A phenylalanine sits on a loop of our target, where a loop and neighbouring strands of the binder gather around it. The target is a gamma-glutamylcyclotransferase family protein from an unclassified Microbacterium, and its partner is a 70-residue minibinder. Nothing here is measured: structures and outcomes alike are computed.

Here is the target: MAEDATELLFVYGLLTRTDLQLDTFGRRIETTPDVLPGYRLGYAEFDMPLVAGLTGMRRHPVAHETDDPLDKLVGDVLELTLAELDAADEYAAPGYRRIRATLESGVDAWVFVPLTPPAVGD

And here is the starting binder: MKTLLEVAKEVAEEFKEQPGFKEVIIKERKDRYFLHTYFDNGLYNGLAVYKSKKTKKIKAVFLFFFYKSQ

Co-folded model of the target and the binder:
């Protein structure tokens, strides 16, 4: 029941990697491709040689929330236990919150979206 | 050999040099550091800096990038 893998989390990026799954959840998790409407994929490029060397990436995917259902973000669904979902929360905190979203397949899943950024100096 | 913290601080310095940089917050966890970076244009990202158990090398992974809705 609470220990079963009953929670669905939509991700776009690195939680599909086996090494990160092992570090986060202690097991490899099967992924199922799906699509999140209302977002568009863009890219950020930074002149950050240390970050590029550590990540192996010079260009970084960026999700733009548009609220246009014709915009689509391709990703994957992970089937997690509640404990594993709590572990994913640790990766996202404090900058993100979970919402429920209906994916293009008709599946309802959790999605991490940014909190309103804290105002610096406000 | 640099520590995870030393690498995390160097990563934060690279973010501070980027146009529109606003703030970076470094959070310590059991076996890694998270960097949460905010920009004036609404870009927010999370980055984890950790040591690979396989290769013993320090690596980083971007967890999330978002712009706010317009």

That phenylalanine is target Phe46. Nearby, the binder's helix lies against target Met48, Leu50, Val51 and Leu54, while its strands reach target Tyr91, Pro94 and Tyr96. Every mutation is in the binder, and each candidate is built from and compared with the running best.

We begin with lysine in place of Arg32, isoleucine in place of Phe34 and tyrosine in place of Phe65. The first two originals contact target Tyr91, and Phe65 rests on target His60 and Val62. The ranking hardly moves. Tyr65 gains backbone bonds to target Ala63 and Tyr96, perhaps offsetting looser contact at Tyr91.

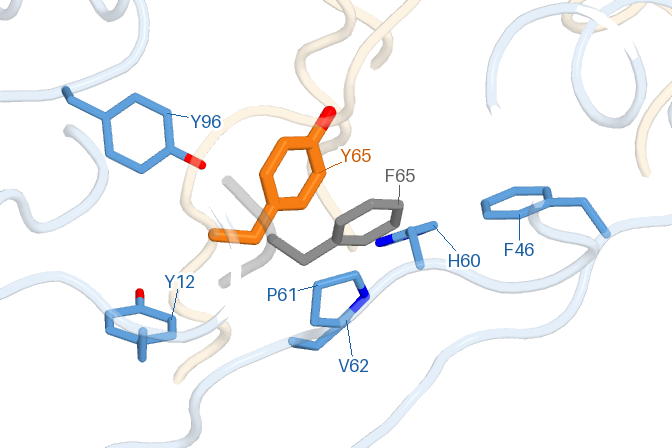
Tyrosine in place of Phe65 near target His60, Val62 and Tyr96, with the old side chain gray, the new one orange and target residues blue. Each close-up shows one of several predicted models, with close polar atoms joined by dashes; only those that persist from model to model count as bonds in the text.

Next come lysine in place of Glu14, valine in place of Ile58 and leucine in place of Phe66. Glu14 hydrogen-bonds to the backbone of target Leu50 and Val51, Ile58 grazes target Leu54, and Phe66 nestles among target Tyr12, Tyr96 and Pro114. Computed binding goes down. Val58 meets Leu54, but the lost hydrogen bonds and aromatic packing probably matter more.

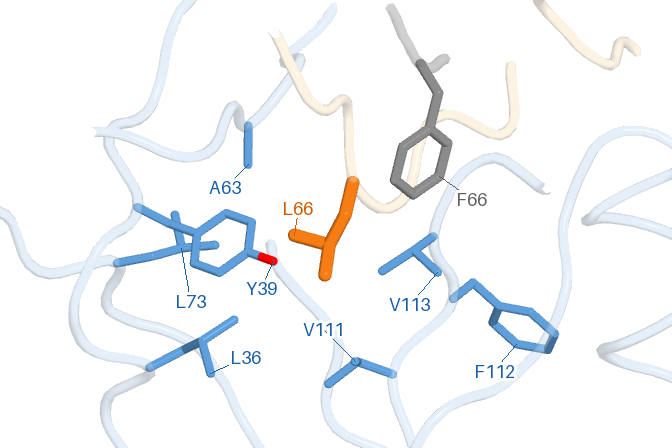
Leucine in place of Phe66 near target Tyr39 and Ala63, with the old binder laid onto the new pose.

Now consider isoleucine in place of Val11, proline in place of Lys22 and arginine in place of Val61. The valines touch target Leu50, Val51 and Leu14, while Lys22 brushes target Pro118. This scores far below the start, with no reliable pose. Charge on a greasy surface, or proline within a strand, could be responsible.

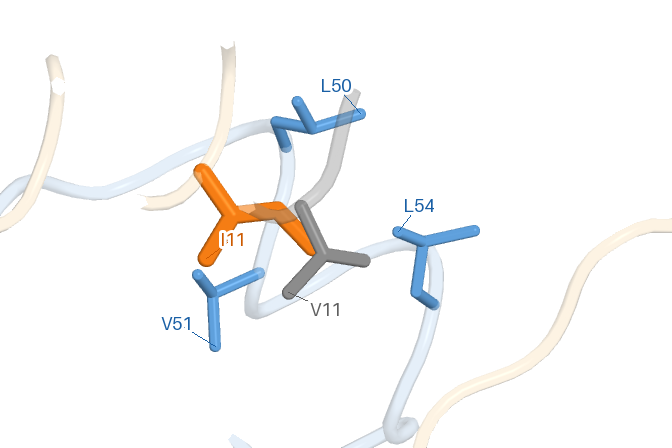
Isoleucine in place of Val11, with target Leu50, Val51 and Leu54.

Take glutamate in place of Arg29, which forms a salt bridge with target Glu90, and again tyrosine in place of Phe65, beside target His60 and Val62. The modelled interaction gets weaker. Tyr65 reaches target Phe46 and Glu29 touches target Pro94, but the bridge is gone, a plausible cost.

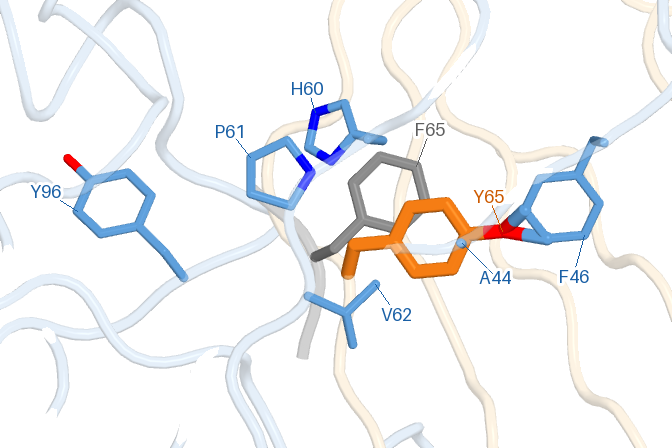
Tyrosine in place of Phe65, with target Phe46, His60 and Val62.

What about lysine in place of Glu14 with alanine in place of Phe15? Both originals lean on target Met48. Computed binding goes far down, and no dependable pose emerges. Removing the glutamate's hydrogen bonds and the adjacent ring may unseat the helix.

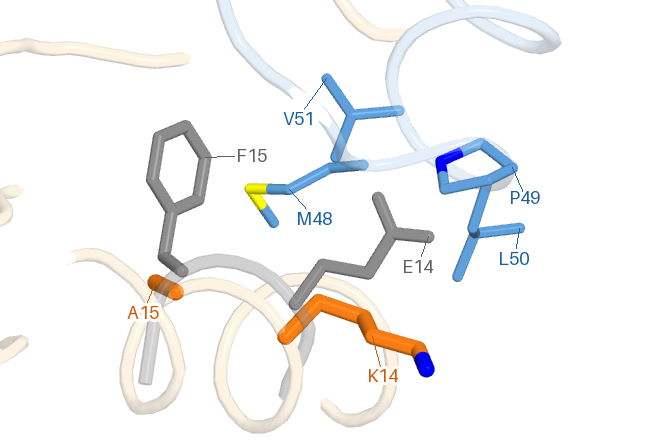
Lysine in place of Glu14 and alanine in place of Phe15, with target Met48 through Val51.

Another candidate has phenylalanine in place of Glu14, methionine in place of Glu23 and tyrosine in place of Phe66. Glu14 holds the target backbone, Glu23 has no lasting partner, and Phe66 meets target Tyr12 and Tyr96. It ranks far lower. There is no trustworthy pose to read, though losing Glu14 is again a suspect.

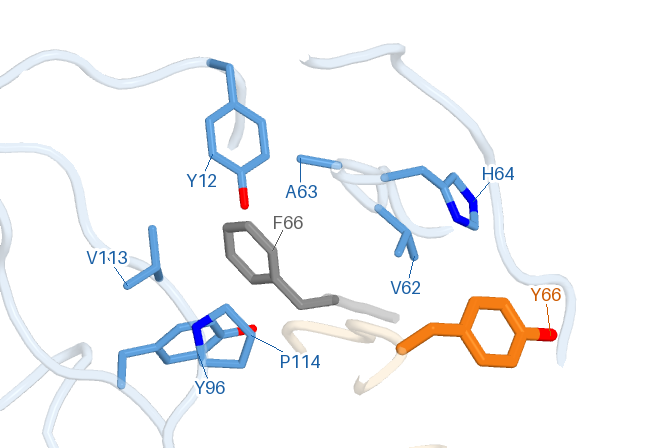
Tyrosine in place of Phe66, with target Tyr12, Tyr96 and Pro114.

We turn to lysine in place of Arg32, methionine in place of Phe62 and tyrosine in place of Phe65. Arg32 bonds to target Tyr91, Phe62 covers target Val51, Thr55 and His60, and Phe65 also touches His60. Computed binding goes up, making this the running best. Lys32 bonds to the backbone of target Glu90, Met62 keeps the ring's partners, and Tyr65 hydrogen-bonds to target Tyr39 and Glu65. Our first candidate shares two of these mutations, so adding Met62 or keeping Phe34 may make the difference.

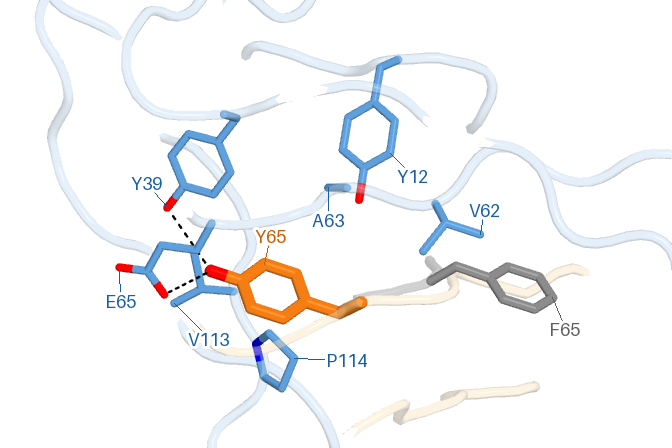
Tyrosine in place of Phe65, with target Tyr39, Glu65 and Pro114.

Onto that design go leucine in place of Val61, which touches target Leu14, Leu20 and Tyr91, and glutamate in place of Tyr67, which lies along target Pro114, Pro117 and Pro118. The candidate scores about level and is set aside. The pose shifts, with Leu61 keeping Leu20 and Tyr91 and Glu67 finding no regular partner; gains elsewhere may compensate.

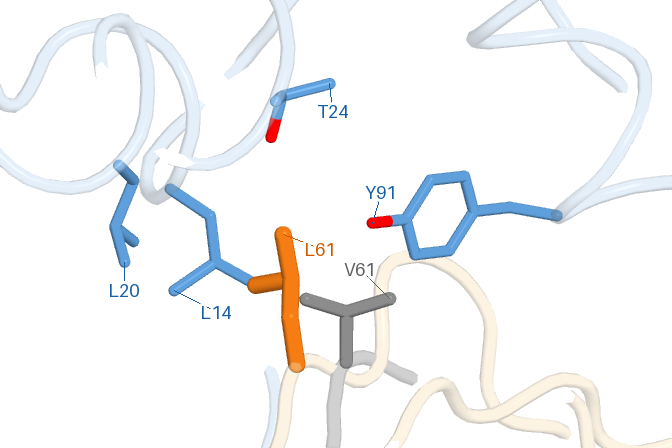
Leucine in place of Val61, with target Leu14, Leu20 and Tyr91.

Try aspartate in place of Glu14, the backbone partner of target Leu50 and Val51, and serine in place of Tyr50, which bonds to target Asp23. The pair is predicted to destabilize the complex. Asp14 retains only target Met48, and Ser50 loses touch. Both side chains are probably too short.

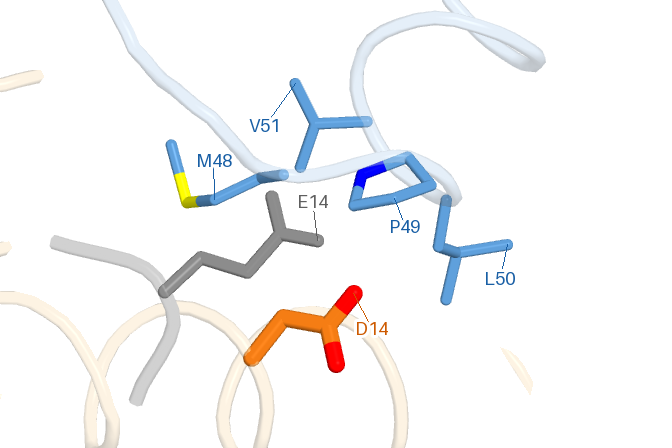
Aspartate in place of Glu14, with target Met48, Leu50 and Val51.

Next we have glutamate in place of Phe15, on target Met48, and aspartate in place of Lys59, which forms salt bridges with target Asp19 and Asp23. This ranks lower. Glu15 only skims Met48, and Asp59 pairs with target Arg17 but sits near Asp19. Repulsion and lost packing likely outweigh the new bridge.

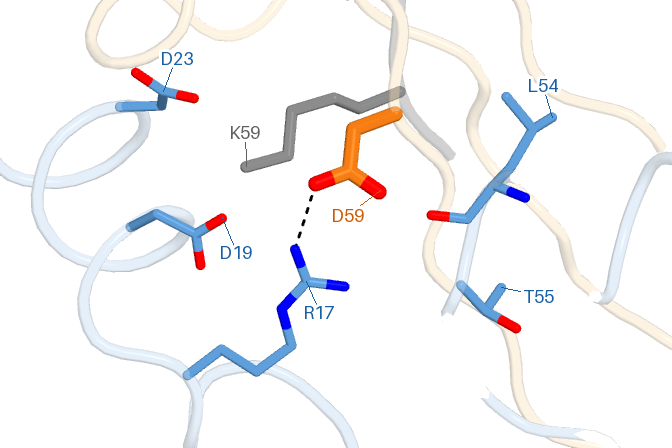
Aspartate in place of Lys59, with target Arg17, Asp19 and Asp23.

Consider valine in place of Gln18, histidine in place of Ala60 and tryptophan in place of Tyr65. Gln18 and Ala60 bond to the backbone of target Asp47 and Leu54 respectively, and Tyr65 to target Tyr39 and Glu65. The modelled interaction gets much weaker. Those bonds vanish as the pose shifts, taking binder His60 to target Leu20 and Trp65 to target Phe46. The added bulk may fit poorly.

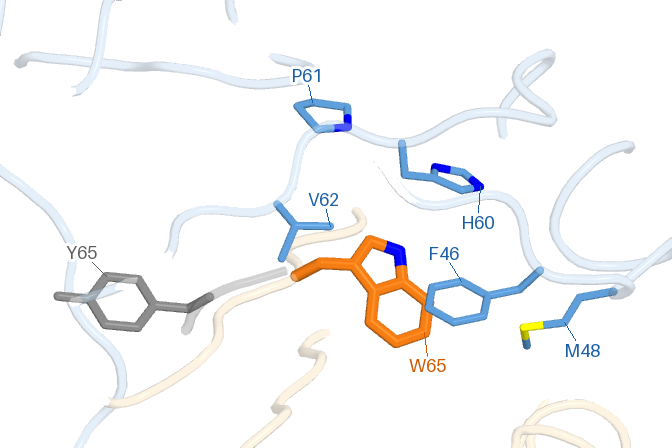
Tryptophan in place of Tyr65 near target Phe46, Met48 and His60, with the old binder laid onto the new pose.

Now take leucine in place of His36, resting on target Pro94, and asparagine in place of Gly42, grazing target Pro118. This scores above the running best and replaces it. Leu36 sits on target Gly95, while Asn42 makes no consistent contact. Elsewhere, binder Lys30 pairs with target Glu90, and binder Gly46 bonds to target Tyr96. Leucine may seat the sheet better against this loop, though neither mutation is tested alone.

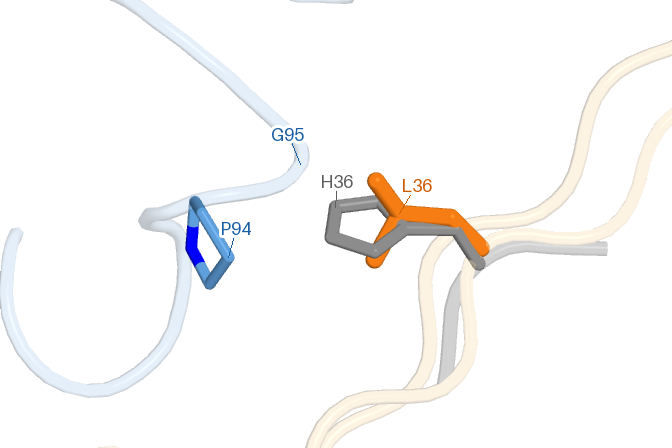
Leucine in place of His36, with target Pro94 and Gly95.

Then come threonine in place of Val7, glutamate in place of Arg29 and leucine in place of Val61. Val7 touches target Leu54, Arg29 now merely brushes target Ala93 and Pro94, and Val61 meets target Leu20 and Tyr91. Computed binding holds about steady, and the running best stays. Contacts change little, and Arg29 has no bridge to lose here, which may explain the tolerance.

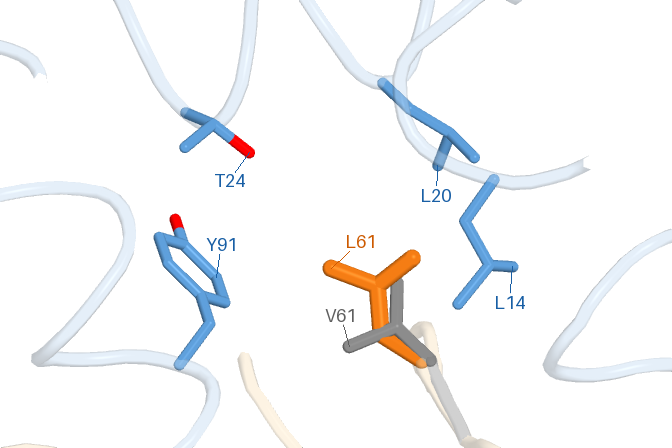
Leucine in place of Val61, with target Leu20 and Tyr91.

What of aspartate in place of Lys30, phenylalanine in place of Ala48 and leucine in place of Phe66? Lys30 pairs with target Glu90, Ala48 skims target Tyr91, and Phe66 makes backbone bonds with target Ala63 and Glu65. The candidate ranks far lower. Phe48 presses on Tyr91, but Asp30 faces a like charge, and Leu66 touches only target Pro114. Repulsion and lost strand pairing are likely costs.

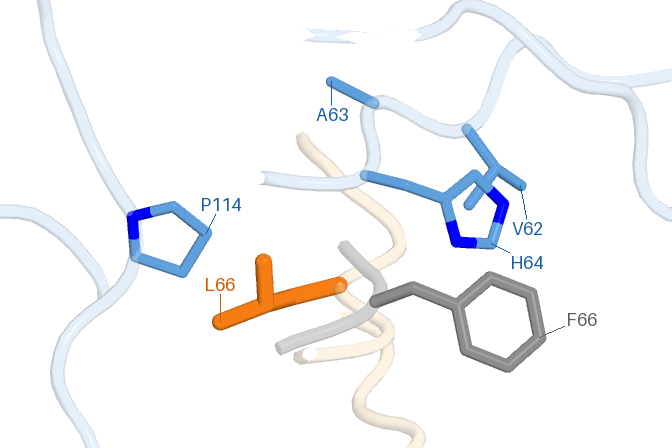
Leucine in place of Phe66, with target Val62, His64 and Pro114.

We move to alanine in place of Leu47, leucine in place of Ser52 and serine in place of Ala60. The originals respectively touch target Val51, bond to target Asp23 and pair with the backbone of target Leu54. Computed binding goes down sharply. Ala47 loses contact, and both hydrogen bonds disappear, although Ser60 still touches Leu54. These losses probably add up.

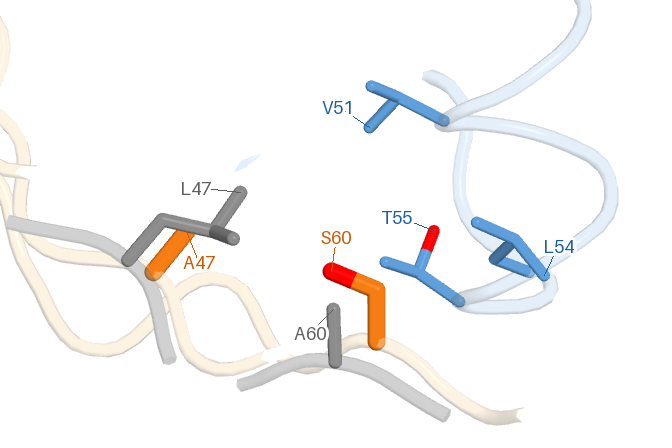
Serine in place of Ala60 and alanine in place of Leu47, with target Val51, Leu54 and Thr55.

Here is phenylalanine in place of Tyr44, which bonds to the backbone of target Gly95, with isoleucine in place of Leu47, on target Val51. It ranks about the same and is not kept. Ile47 loosens, but Phe44 still lies against target Tyr96 and Pro114, suggesting that the ring matters more than its hydroxyl.

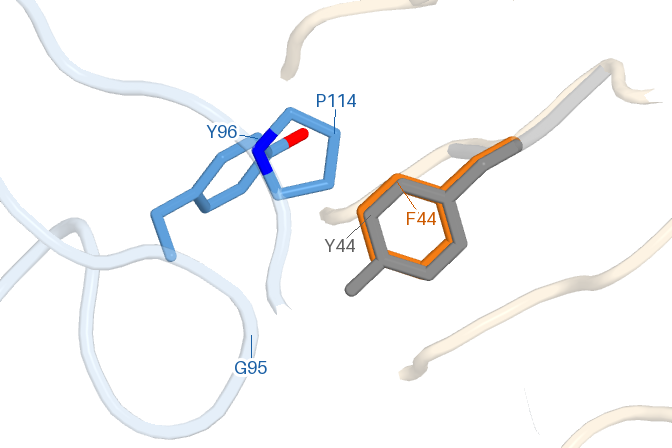
Phenylalanine in place of Tyr44, with target Gly95, Tyr96 and Pro114.

Now combine phenylalanine in place of Tyr44, leucine in place of Val61 and glutamate in place of Tyr67. Tyr44 contacts target Gly95, Tyr96 and Pro114, Val61 target Leu20 and Tyr91, and Tyr67 target Pro117 and Pro118. Together the mutations are predicted to stabilize the complex, and all are kept. Phe44 retains its packing and Leu61 stays on Tyr91. Glu67 hydrogen-bonds to target His64 and pairs its backbone with target Ala63 and Glu65. That strand pairing may explain the gain, but each mutation also appears in a level candidate, so none earns sole credit.

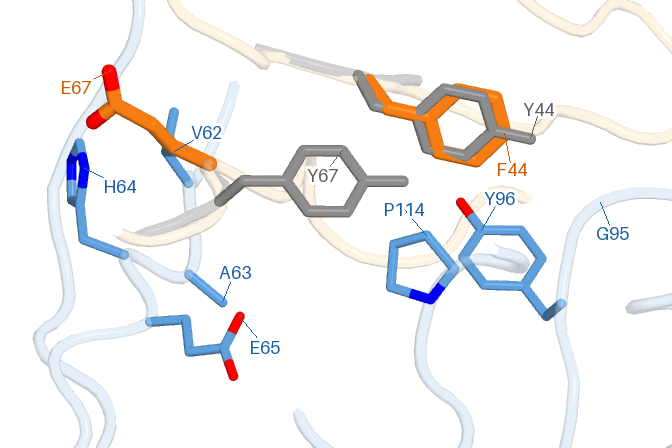
Glutamate in place of Tyr67 and phenylalanine in place of Tyr44, with target Ala63, His64, Glu65 and Tyr96.

Next come tyrosine in place of Arg29, valine in place of Gly46 and valine in place of Ala48. Arg29 rests on target Pro94, the backbone of Gly46 bonds to target Tyr96, and Ala48 grazes target Tyr91. The candidate scores far below the running best. The pose shifts, with Tyr29 on target Ala93 and Pro94, Val48 still skimming Tyr91, and Val46 against target Gly95 and Tyr96 without the hydrogen bond. Contacts with target Phe46 are lost too. A branched side chain where glycine had none may push the sheet out of position.

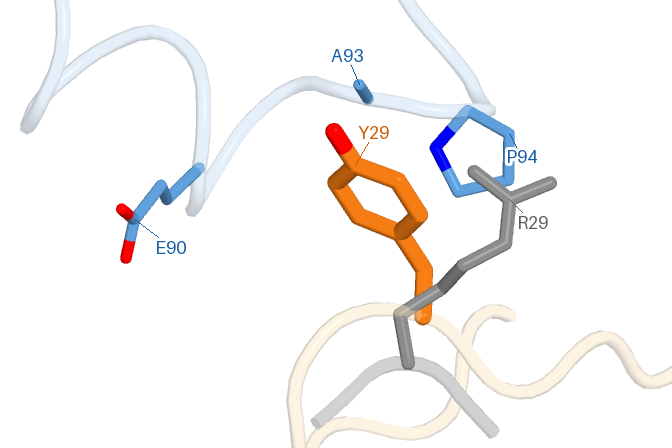
Tyrosine in place of Arg29, with target Glu90, Ala93 and Pro94.

The overall best carries Lys32, Leu36, Asn42, Phe44, Leu61, Met62, Tyr65 and Glu67, and ranks far above the start: MKTLLEVAKEVAEEFKEQPGFKEVIIKERKDKYFLLTYFDNNLFNGLAVYKSKKTKKIKALMLFYFEKSQ

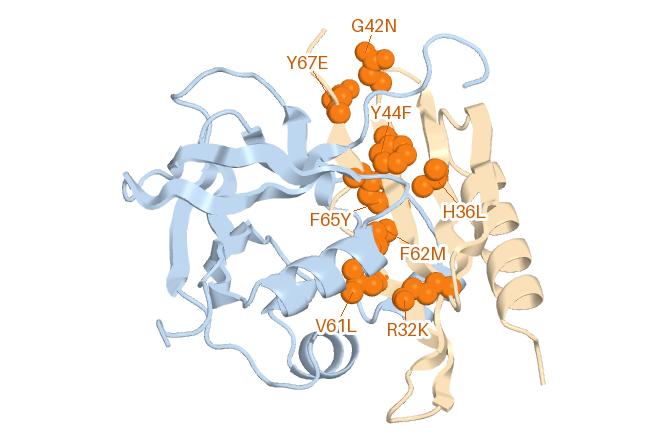
The whole final complex, target pale blue and binder pale orange, with side chains that differ from the start as orange spheres.

So what does this target want? On the binder's helix, the predictions favor Glu14, long enough to reach the backbone of target Leu50 and Val51, with hydrophobic Phe15 beside it. On the sheet, they favor Leu47 and a small Ala60 against target Val51 and Leu54. The target's acids suit positive or hydrogen-bonding partners: binder Lys30 and Lys32 for Glu90, and binder Lys59, Tyr50 and Ser52 for Asp23. Nonpolar Leu36, Phe44 and Phe66 cover the target surface from Pro94 to Tyr96, while binder Tyr65 and Glu67 pair along the target strand around Ala63.

Since the mutations come in groups, each assignment is an inference. Still, the predictions argue against shortening or replacing Glu14, trading Phe66 for leucine, enlarging binder Gly46, Ala48 or Ala60, or setting acidic side chains at binder positions 59 and 30, beside target Asp19 and Glu90.